Interviewer: A valine on a loop, with glutamates close by on either side, marks this site on the putative septation protein SpoVG from the Terrabacteria group. The binder is an antibody Fv with a heavy chain, HC, and a light chain, LC, each numbered sequentially.

The target sequence is: MNITDIKIRKLFSEGKVRAIVSIIFDGEFAVHDLKVIEGVERLFVAMPNRRSEDGRFQDIVHPISSDSRTQIESAILEKYEEAVAQADAEPHVETMNG

The starting antibody is: VH: QVQLQESGPGLVKPSETLSLTCTVSGFSVADYYLHWVRQAPGKGLEWLGVIISEDDAKYNTPFTSRLTISVDTSKNQFSLKLSSVTAADTAVYYCARKGYDGGLHWGQGTLVTVSS VL: EIVLTQSPDFQSVTPKEKVTITCRASQSVGSSLHWYQQKPDQSPKLLIKHASKLMSGIPSRFSGSGSGTDFTLTINSLEAEDAATYYCQQSDKTPFTFGQGTKLEIK

This is the structural model for those sequences.
Amino acid sequence: MNITDIKIRKLFSEGKVRAIVSIIFDGEFAVHDLKVIEGVERLFVAMPNRRSEDGRFQDIVHPISSDSRTQIESAILEKYEEAVAQADAEPHVETMNG
Amino acid sequence: QVQLQESGPGLVKPSETLSLTCTVSGFSVADYYLHWVRQAPGKGLEWLGVIISEDDAKYNTPFTSRLTISVDTSKNQFSLKLSSVTAADTAVYYCARKGYDGGLHWGQGTLVTVSS
Amino acid sequence: EIVLTQSPDFQSVTPKEKVTITCRASQSVGSSLHWYQQKPDQSPKLLIKHASKLMSGIPSRFSGSGSGTDFTLTINSLEAEDAATYYCQQSDKTPFTFGQGTKLEIK
């Protein structure tokens, strides 16, 4: 199963949630609602999830190996960084104090 | 406009609990990592801890037994309690918000003196 | 715990001269290093985030460089208002830590 596209659906300028992401495998299977999250120490990728009856969040799509998780996370974070760099290169409405 | 404002008693007796509140405006405490940092008179900066969620925080090692950091999302407030204080806890206390991709944005600070 | 060591501790400087302050980390922090300016009786002010990103409203005479363990804050043409204490801070790993500070005074 190969990553064939990564789309940054929404890019946030503030807050813990940095982006909403879609990923396409083999040009045939799309996963939506992945999130780039700013953790205390590093960025990470949260999988699509839902709230279960006991109030806990449960991933509905997730990698089952650590190698898969690392590959998907690294690819998404690389695409995220490219999108941030492109946004920073545009006129600086976001450089206003506040 | 984003602002952080510390408040609480300026004088606390030894062995008692120091209690401070950080009131914020221009953002929700639920959306950011909020920190406490202190500075003893004439000394450097010391990181105290960060609130992760209403149920979770990380503390600097020397403070794990005495420090509680909490958040009240309904009041948009962030709090610190430091128990069993001594003169060594005399400092200016700052609340701060961690910005995207980096550094801290600081409140004005409040001096707390521990004295009999 | 990651120790940050600044150099120098203190420097007396003539206006218009170039000032260089270094920060060395005891282990790599990548680019998660930030610089603050603190004037007497004021809170610290963020100058530079993420090693080299100048904050909005900070004069262009300030710049930062470095990655990993060795970082530099540069003031290319010092002005009288730059007299302050400067701190580096890492956010790579909790506990977050600060350098001991560098005090700049005007001759």
């Amino acid at each position: 199963m190969n990553i064939t596209d990564i789309k940054i659906r929404k890019l946030f300028s503030e807050g813990k949630v940095r982006a909403i992401v879609s990923i396409i495998f083999d040009g045939e299977f799309a996963v939506h609602d992945l999130k780039v999250i700013e953790g205390v120490e590093r960025l990470f990728v949260a999988m699509p999830n839902r709230r279960s009856e006991d109030g806990r969040f449960q991933d509905i799509v997730h990698p089952i190996s650590s190698d898969s998780r690392t590959q998907i996370e690294s690819a998404i974070l690389e695409k995220y960084e490219e999108a941030v760099a492109q946004a920073d290169a545009e006129p600086h409405v976001e450089t206003m104090n506040g | 406009q984003v602002q952080l404002q510390e408040s609480g008693p300026g004088l606390v007796k030894p062995s008692e609990t120091l209690s401070l509140t950080c009131t914020v405006s221009g953002f929700s405490v639920a959306d950011y990592y909020l920190h406490w940092v202190r500075q003893a008179p004439g000394k450097g900066l010391e990181w105290l801890g960060v609130i992760i969620s209403e149920d979770d925080a990380k503390y600097n090692t020397p403070f794990t037994s005495r420090l509680t950091i909490s958040v009240d999302t309904s009041k948009n407030q962030f709090s610190l309690k430091l128990s069993s204080v001594t003169a060594a806890d005399t400092a200016v206390y700052y609340c701060a918000r961690k910005g995207y991709d980096g550094g801290l944005h600081w409140g004005q600070g409040t001096l707390v003196t521990v004295s009999s | 715990e990651i120790v940050l060591t600044q150099s120098p501790d203190f420097q007396s400087v003539t206006p218009k001269e170039k000032v260089t302050i270094t920060c060395r980390a005891s282990q790599s922090v990548g680019s998660s290093l930030h610089w603050y300016q603190q004037k007497p009786d004021q809170s610290p002010k963020l100058l530079i985030k993420h090693a080299s990103k100048l904050m909005s409203g900070i004069p262009s005479r300030f710049s930062g460089s470095g990655s990993g363990t060795d970082f530099t804050l540069t003031i290319n043409s010092l002005e009288a208002e730059d007299a302050a204490t400067y701190y580096c801070q890492q956010s790579d790993k909790t506990p977050f830590t600060f350098g001991q500070g560098t005090k700049l005074e005007i001759k």

How do they meet?

Designer: All structures and outcomes here are computational estimates, and none is measured. That valine, target Val40, lies against HC Tyr33, HC Ile52 and LC Phe96. Beside it, target Glu38 forms a salt bridge with HC Lys98, and target Glu41 hydrogen-bonds to LC Thr94. This antibody is our first baseline, the best design so far, on which each mutant is built and judged.

Interviewer: What does LC phenylalanine 96 to methionine do?

Designer: The predicted effect is negative. The CDR-L3 ring rests against target Val40, and with methionine the model cannot place the antibody reliably. A flexible chain may support the valine less well than a ring.

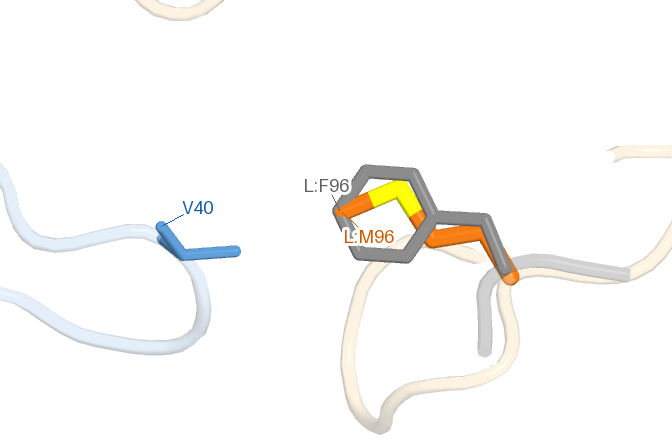
LC phenylalanine 96 to methionine beside target Val40, with the old side chain gray, the new one orange and the target blue. Only one of the repeated predictions is pictured each time, with dashes for its possible hydrogen bonds; only those that persist from model to model count as bonds in the text.

Interviewer: And HC tyrosine 33 to leucine, HC glycine 99 to alanine and LC threonine 94 to glycine?

Designer: The prediction is about level, so the baseline stays. HC Tyr33 in CDR-H1 covers target Lys16, Gly39 and Val40 and hydrogen-bonds to the Glu38 backbone, whereas leucine only grazes the area. HC Ala99 adds little. LC Gly94 keeps the backbone bond to target Glu41, and HC Lys98 gains packing against target Glu38, perhaps offsetting the losses.

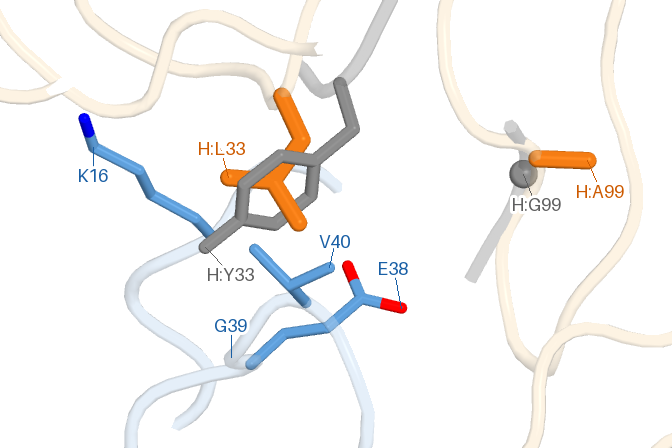
HC tyrosine 33 to leucine and glycine 99 to alanine, with target Lys16, Glu38, Gly39 and Val40.

Interviewer: What about HC aspartate 31 to threonine with tyrosine 33 to leucine?

Designer: There is no clear predicted change. HC position 31 bonds to target Lys16 backbone to backbone, which threonine also manages. HC Leu33 retains only the Lys16 packing, while the HC Ile52 backbone gains a bond to that lysine.

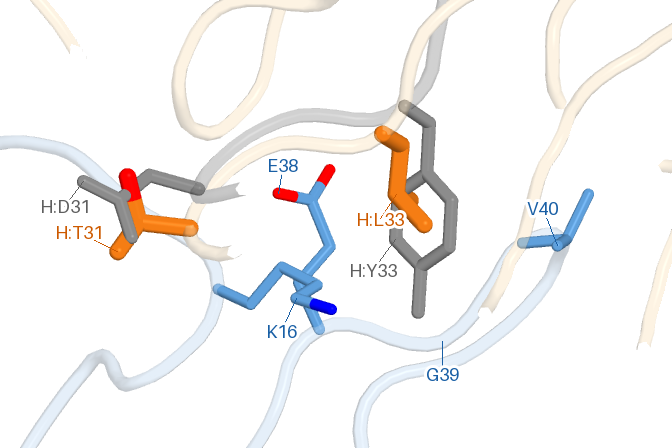
HC aspartate 31 to threonine and tyrosine 33 to leucine, near target Lys16 and Val40.

Interviewer: HC isoleucine 52 to alanine with tyrosine 100 to leucine?

Designer: That mutant is less likely to bind, by the model. In the baseline, HC Ile52 in CDR-H2 touches target Val40, and HC Tyr100 in CDR-H3 lies against target Arg18 and Tyr80. Both side chains shrink, but without a dependable structure, neither can be singled out.

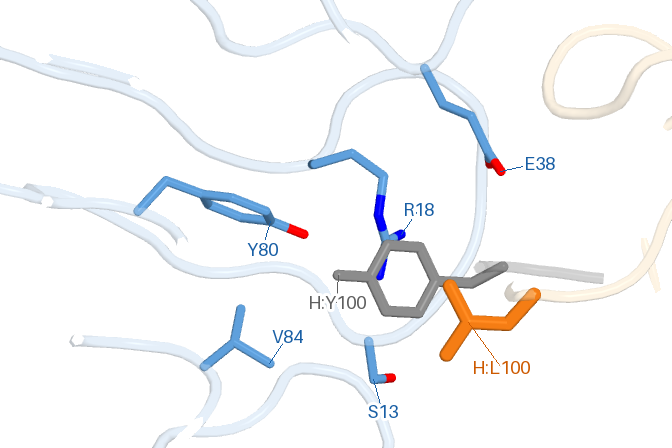
HC tyrosine 100 to leucine, with target Arg18, Glu38 and Tyr80.

Interviewer: Suppose we combine HC isoleucine 52 to valine, HC tyrosine 100 to leucine and LC aspartate 92 to glutamate?

Designer: Predicted binding is much the same. HC Val52 still reaches target Val40, and HC Leu100 keeps target Arg18 while losing Tyr80. LC position 92 only brushes target Glu41 either way. Since the leucine is tolerated here, the previous loss plausibly reflects alanine being too short to reach Val40.

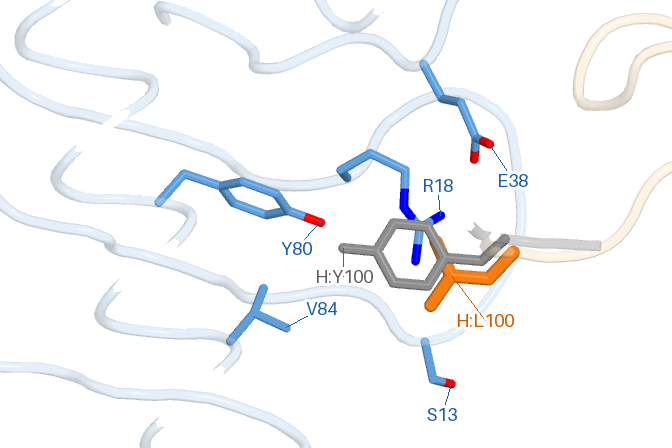
HC tyrosine 100 to leucine, among target Ser13, Arg18, Tyr80 and Val84.

Interviewer: How does HC tyrosine 33 to serine fare?

Designer: It gives a predicted loss, with no trustworthy arrangement to inspect. Tyrosine spans target Lys16 and Val40, and leucine passes in combinations, so I infer that small, polar serine offers too little nonpolar surface.

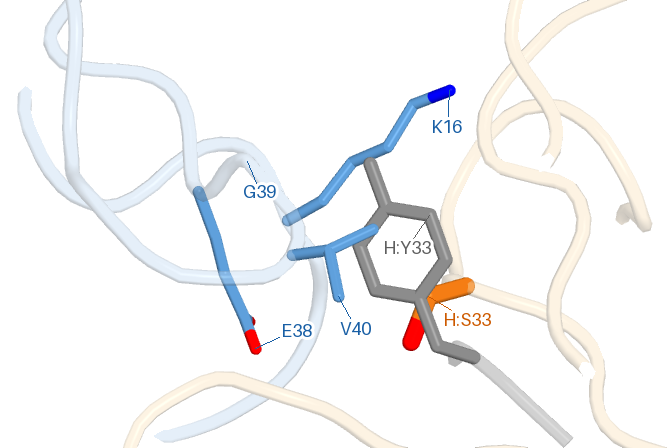
HC tyrosine 33 to serine, facing target Lys16, Glu38, Gly39 and Val40.

Interviewer: And HC tyrosine 32 to proline, HC tyrosine 100 to histidine and LC phenylalanine 96 to tryptophan?

Designer: The modelled interface deteriorates sharply, and its geometry becomes uncertain. HC Tyr32 normally hydrogen-bonds to target Glu14 and lies along Gly15, while the other two rings meet target Arg18, Tyr80 and Val40. Proline might distort CDR-H1 and tryptophan might crowd the valine, but their effects cannot be separated.

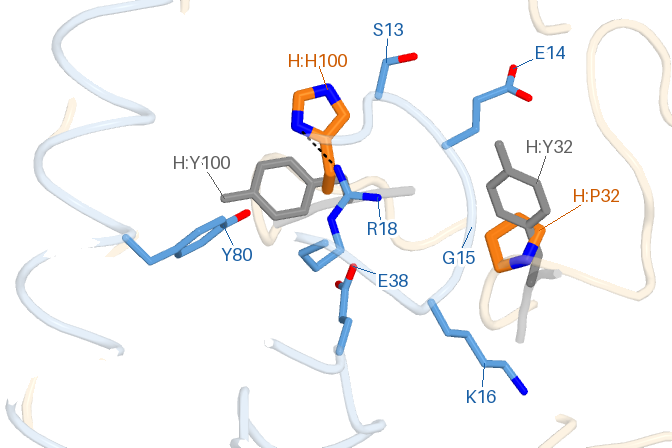
HC tyrosine 32 to proline and tyrosine 100 to histidine, with target Glu14, Gly15, Arg18 and Tyr80.

Interviewer: What happens with LC threonine 94 to glutamate?

Designer: It is expected to reduce affinity greatly. This CDR-L3 threonine bonds to target Glu41 through both backbone and side chain. No reliable complex emerges, but a longer, negative side chain probably repels that glutamate.

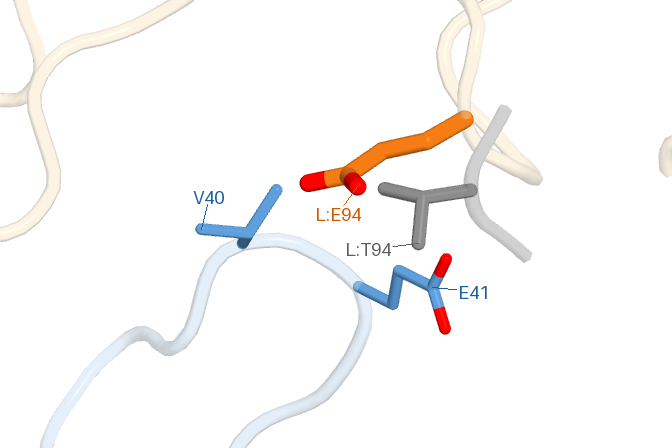
LC threonine 94 to glutamate, beside target Val40 and Glu41.

Interviewer: And LC threonine 94 to histidine?

Designer: The predicted effect is negative, though less severe. The hydroxyl that bonds to target Glu41 is gone, and the new contacts are uncertain. Glycine also lacks it yet is tolerated in combination, so bulk may be the trouble.

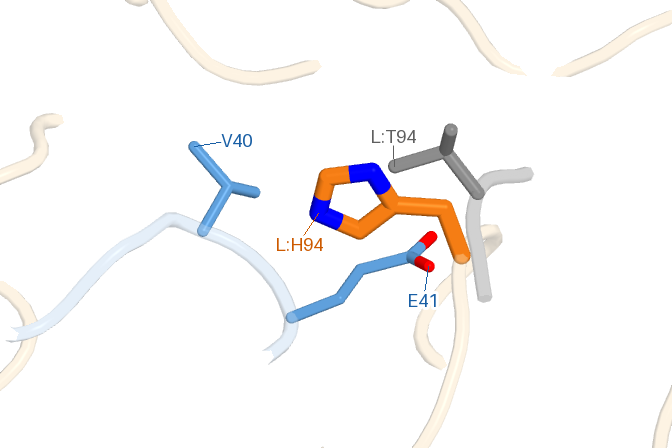
LC threonine 94 to histidine, beside target Val40 and Glu41.

Interviewer: What about HC glycine 99 to tyrosine?

Designer: The predicted effect is neutral, leaving the starting antibody as the baseline. Glycine skims target Glu38, and the ring merely skims Glu14 as well, while HC Tyr100 gains contact with Glu38. There seems to be room here, but little reward for size alone.

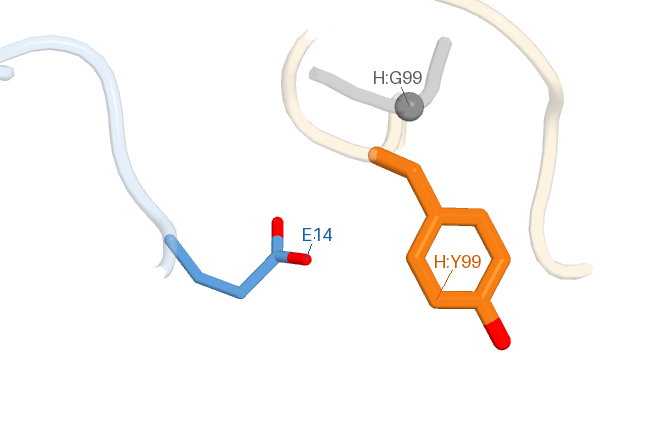
HC glycine 99 to tyrosine, near target Glu14.

Interviewer: HC tyrosine 100 to leucine with aspartate 101 to arginine?

Designer: The modelled interface improves, and both mutations enter the baseline. HC Asp101 hardly reaches target Glu38, whereas arginine bonds to it through the backbone and forms a salt bridge with Glu81 on a target helix. HC Leu100 keeps target Arg18 but loses Tyr80, and HC Lys98 gains contact with target Val40. Reversing the charge suits this acidic patch, although no mutant isolates it.

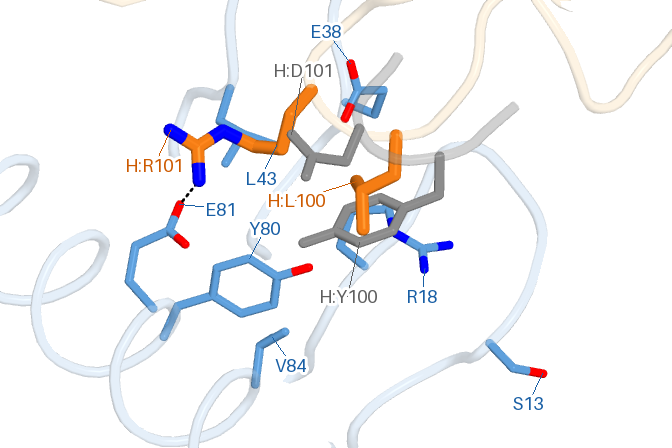
HC tyrosine 100 to leucine and aspartate 101 to arginine, with target Arg18, Glu38, Tyr80 and Glu81.

Interviewer: How about HC tyrosine 33 to phenylalanine, HC glycine 99 to leucine and LC serine 32 to leucine?

Designer: Expected affinity hardly moves, and none is kept. HC Phe33 preserves the ring's packing without the bond to the target Glu38 backbone, suggesting that the hydroxyl is dispensable. The HC and LC leucines only graze target Glu38 and Glu41, respectively.

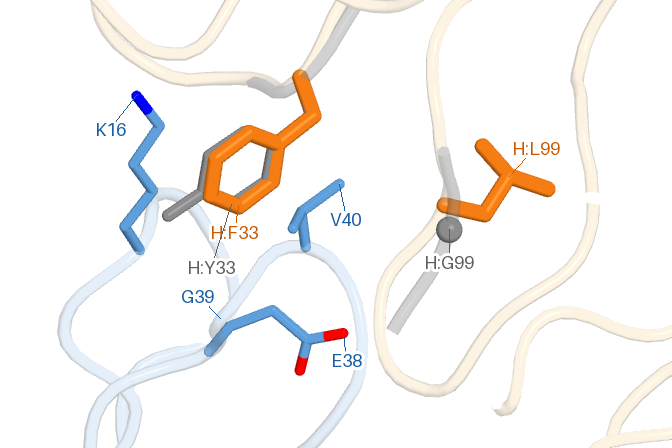
HC tyrosine 33 to phenylalanine and glycine 99 to leucine, with target Lys16, Glu38 and Val40.

Interviewer: And HC tyrosine 33 to tryptophan with LC threonine 94 to leucine?

Designer: The predicted loss is large, and the model finds no convincing placement. Tryptophan may overfill the space by target Lys16 and Val40. Leucine puts nonpolar bulk where threonine bonds to target Glu41. Either could be responsible.

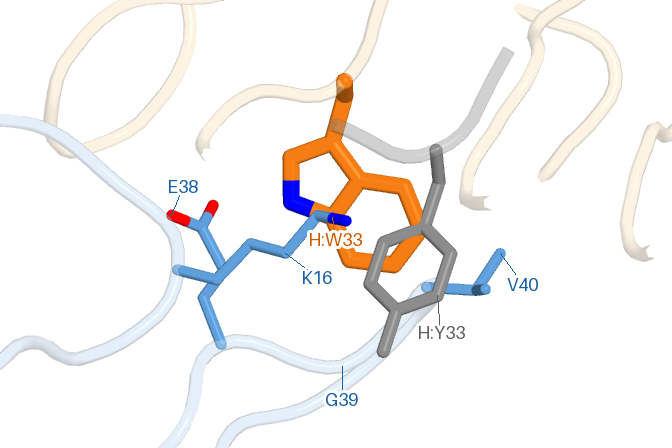
HC tyrosine 33 to tryptophan, facing target Lys16, Glu38, Gly39 and Val40.

Interviewer: What follows from HC serine 53 to aspartate, lysine 98 to phenylalanine and glycine 103 to serine?

Designer: By the model, this mutant is less likely to bind. Phenylalanine gives up the lysine's salt bridge to target Glu38, its bond to the Gly39 backbone and its contact with Val40. HC positions 53 and 103 remain off the target. HC Arg97 gains a bridge to target Glu14 and HC Leu100 moves from target Arg18 to Glu38, apparently without making up the difference.

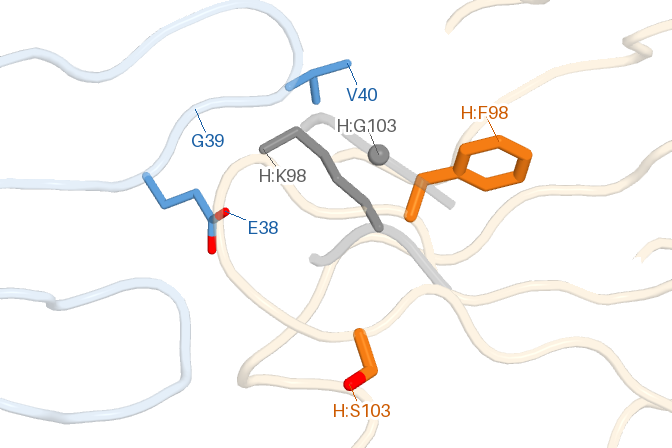
HC lysine 98 to phenylalanine and glycine 103 to serine, with target Glu38, Gly39 and Val40.

Interviewer: And HC glycine 99 to arginine?

Designer: It is expected to enhance affinity and joins the baseline. Where glycine scarcely meets target Glu38, arginine lies against it and forms a salt bridge. The antibody shifts: HC Lys98 releases target Glu38 and Val40, and HC Leu100 leaves target Arg18 for Glu38 and Glu41. The new arginine sits near the like charge of Arg18, a cost seemingly outweighed. Mutants with alanine, tyrosine or leucine here come out level, so charge is the likely advantage.

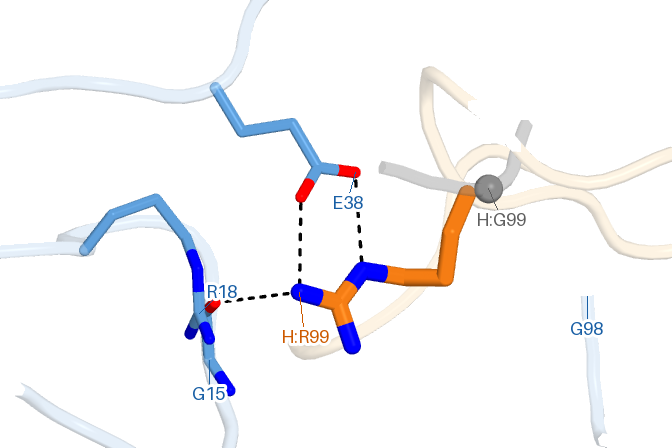
HC glycine 99 to arginine, with target Gly15, Arg18 and Glu38.

Interviewer: What does LC phenylalanine 96 to leucine do?

Designer: The modelled interface deteriorates. Leucine loses the ring's hold on target Val40, and the bridge from HC Arg101 to target Glu81 also disappears. As with methionine, being hydrophobic seems insufficient without phenylalanine's shape.

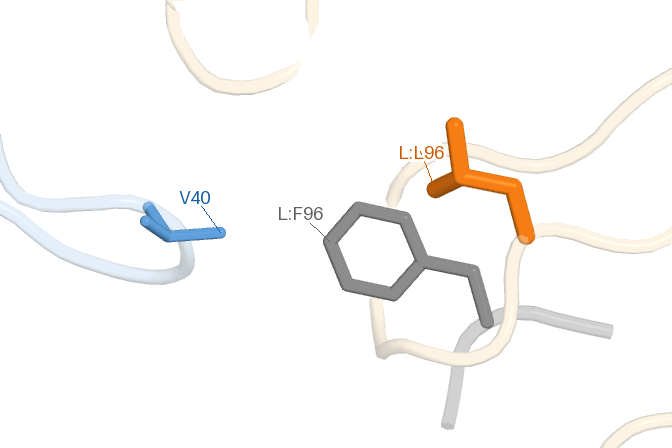
LC phenylalanine 96 to leucine, beside target Val40.

Interviewer: HC glycine 102 to tyrosine with LC serine 91 to lysine?

Designer: The predicted effect is strongly negative. HC position 102 loses its faint touch on the target's last residue, and LC position 91, once brushing target Val40 and Glu41, now brushes only Glu41. The antibody moves, breaking the bonds from HC Arg99 and Leu100 to target Glu38. New bridges from HC Lys98 to Glu38 and HC Arg101 to target Asp88 do not rescue it. Perhaps one or both positions need to stay small.

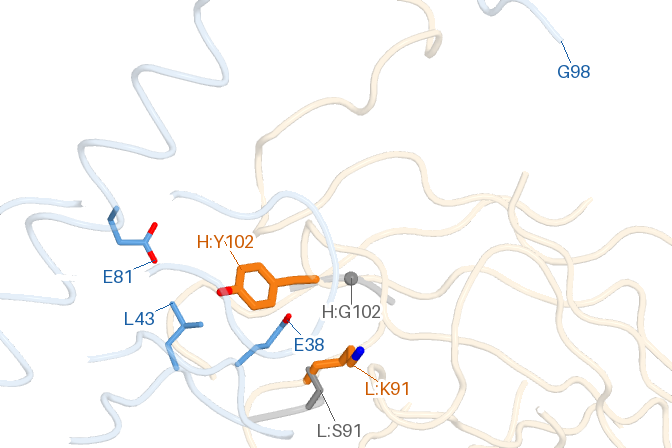
HC glycine 102 to tyrosine and LC serine 91 to lysine, with target Glu38, Leu43, Glu81 and Gly98.

Interviewer: What about HC serine 53 to aspartate, lysine 98 to leucine and leucine 104 to asparagine?

Designer: That is a predicted gain, and all three are kept. None of these positions holds the target before or after, so their own contacts do not explain it. Elsewhere, HC Tyr32 gains contacts with target Glu14 and Gly15, and the LC Asp92 backbone bonds to target Arg42, while HC Ile52 leaves target Val40. The lysine may be expendable now that HC Arg99 pairs with target Glu38.

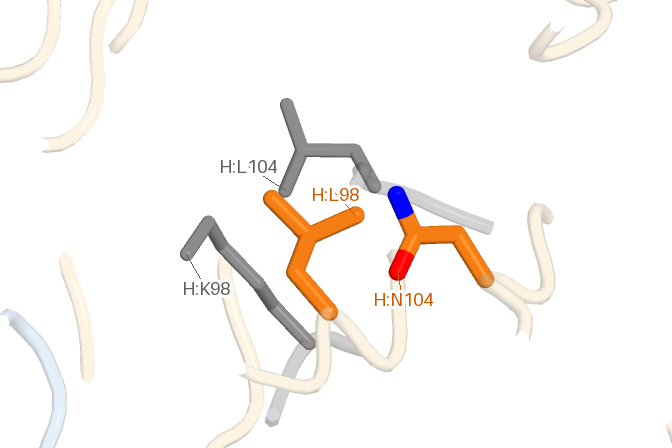
HC lysine 98 to leucine and leucine 104 to asparagine, with the old binder overlaid on the new pose and no target residue near enough to draw.

Interviewer: Which design comes out best overall?

Designer: This latest baseline, carrying HC Asp53, Leu98, Arg99, Leu100, Arg101 and Asn104 with an unchanged LC. It is far more likely to bind than the start, by the model, though confidence in its interface is moderate.

Its sequence is: VH: QVQLQESGPGLVKPSETLSLTCTVSGFSVADYYLHWVRQAPGKGLEWLGVIIDEDDAKYNTPFTSRLTISVDTSKNQFSLKLSSVTAADTAVYYCARLRLRGGNHWGQGTLVTVSS VL: EIVLTQSPDFQSVTPKEKVTITCRASQSVGSSLHWYQQKPDQSPKLLIKHASKLMSGIPSRFSGSGSGTDFTLTINSLEAEDAATYYCQQSDKTPFTFGQGTKLEIK

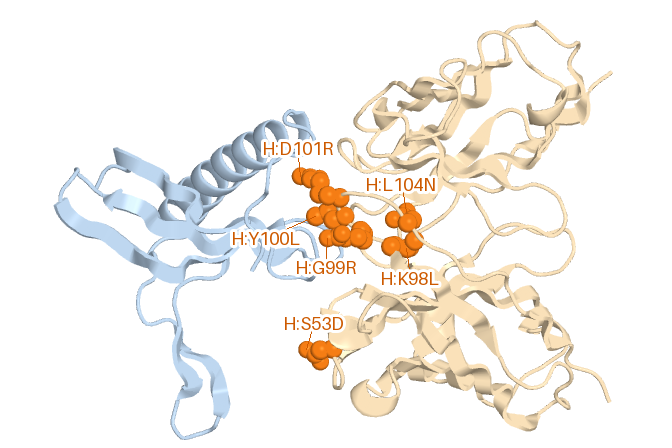
The whole final complex, with the target pale blue, the binder pale orange and side chains that differ from the start as orange spheres.

Interviewer: So what does this target want from a binder?

Designer: The predictions favor well-placed positive charge in CDR-H3: HC Arg99 for target Glu14 and Glu38, and HC Arg101 for target Glu81. Between them, HC Leu100 lies against target Glu38, Glu41, Arg42 and Leu43. Around target Val40, they favor phenylalanine at LC 96 and a sizeable, largely nonpolar side chain such as tyrosine or phenylalanine at HC 33. At the edges, HC Asp31 and Tyr32 hold the target loop from Glu14 to Lys16, compact LC Thr94 meets target Glu41, and LC Asp92 pairs with target Arg42.

They disfavor acid or bulk at LC 94, methionine or leucine at LC 96, and serine at HC 33. More tentatively, because those mutations come in groups, they disfavor alanine at HC 52, enlarging HC 102 and LC 91 together, and leaving target Glu38 without a positive partner.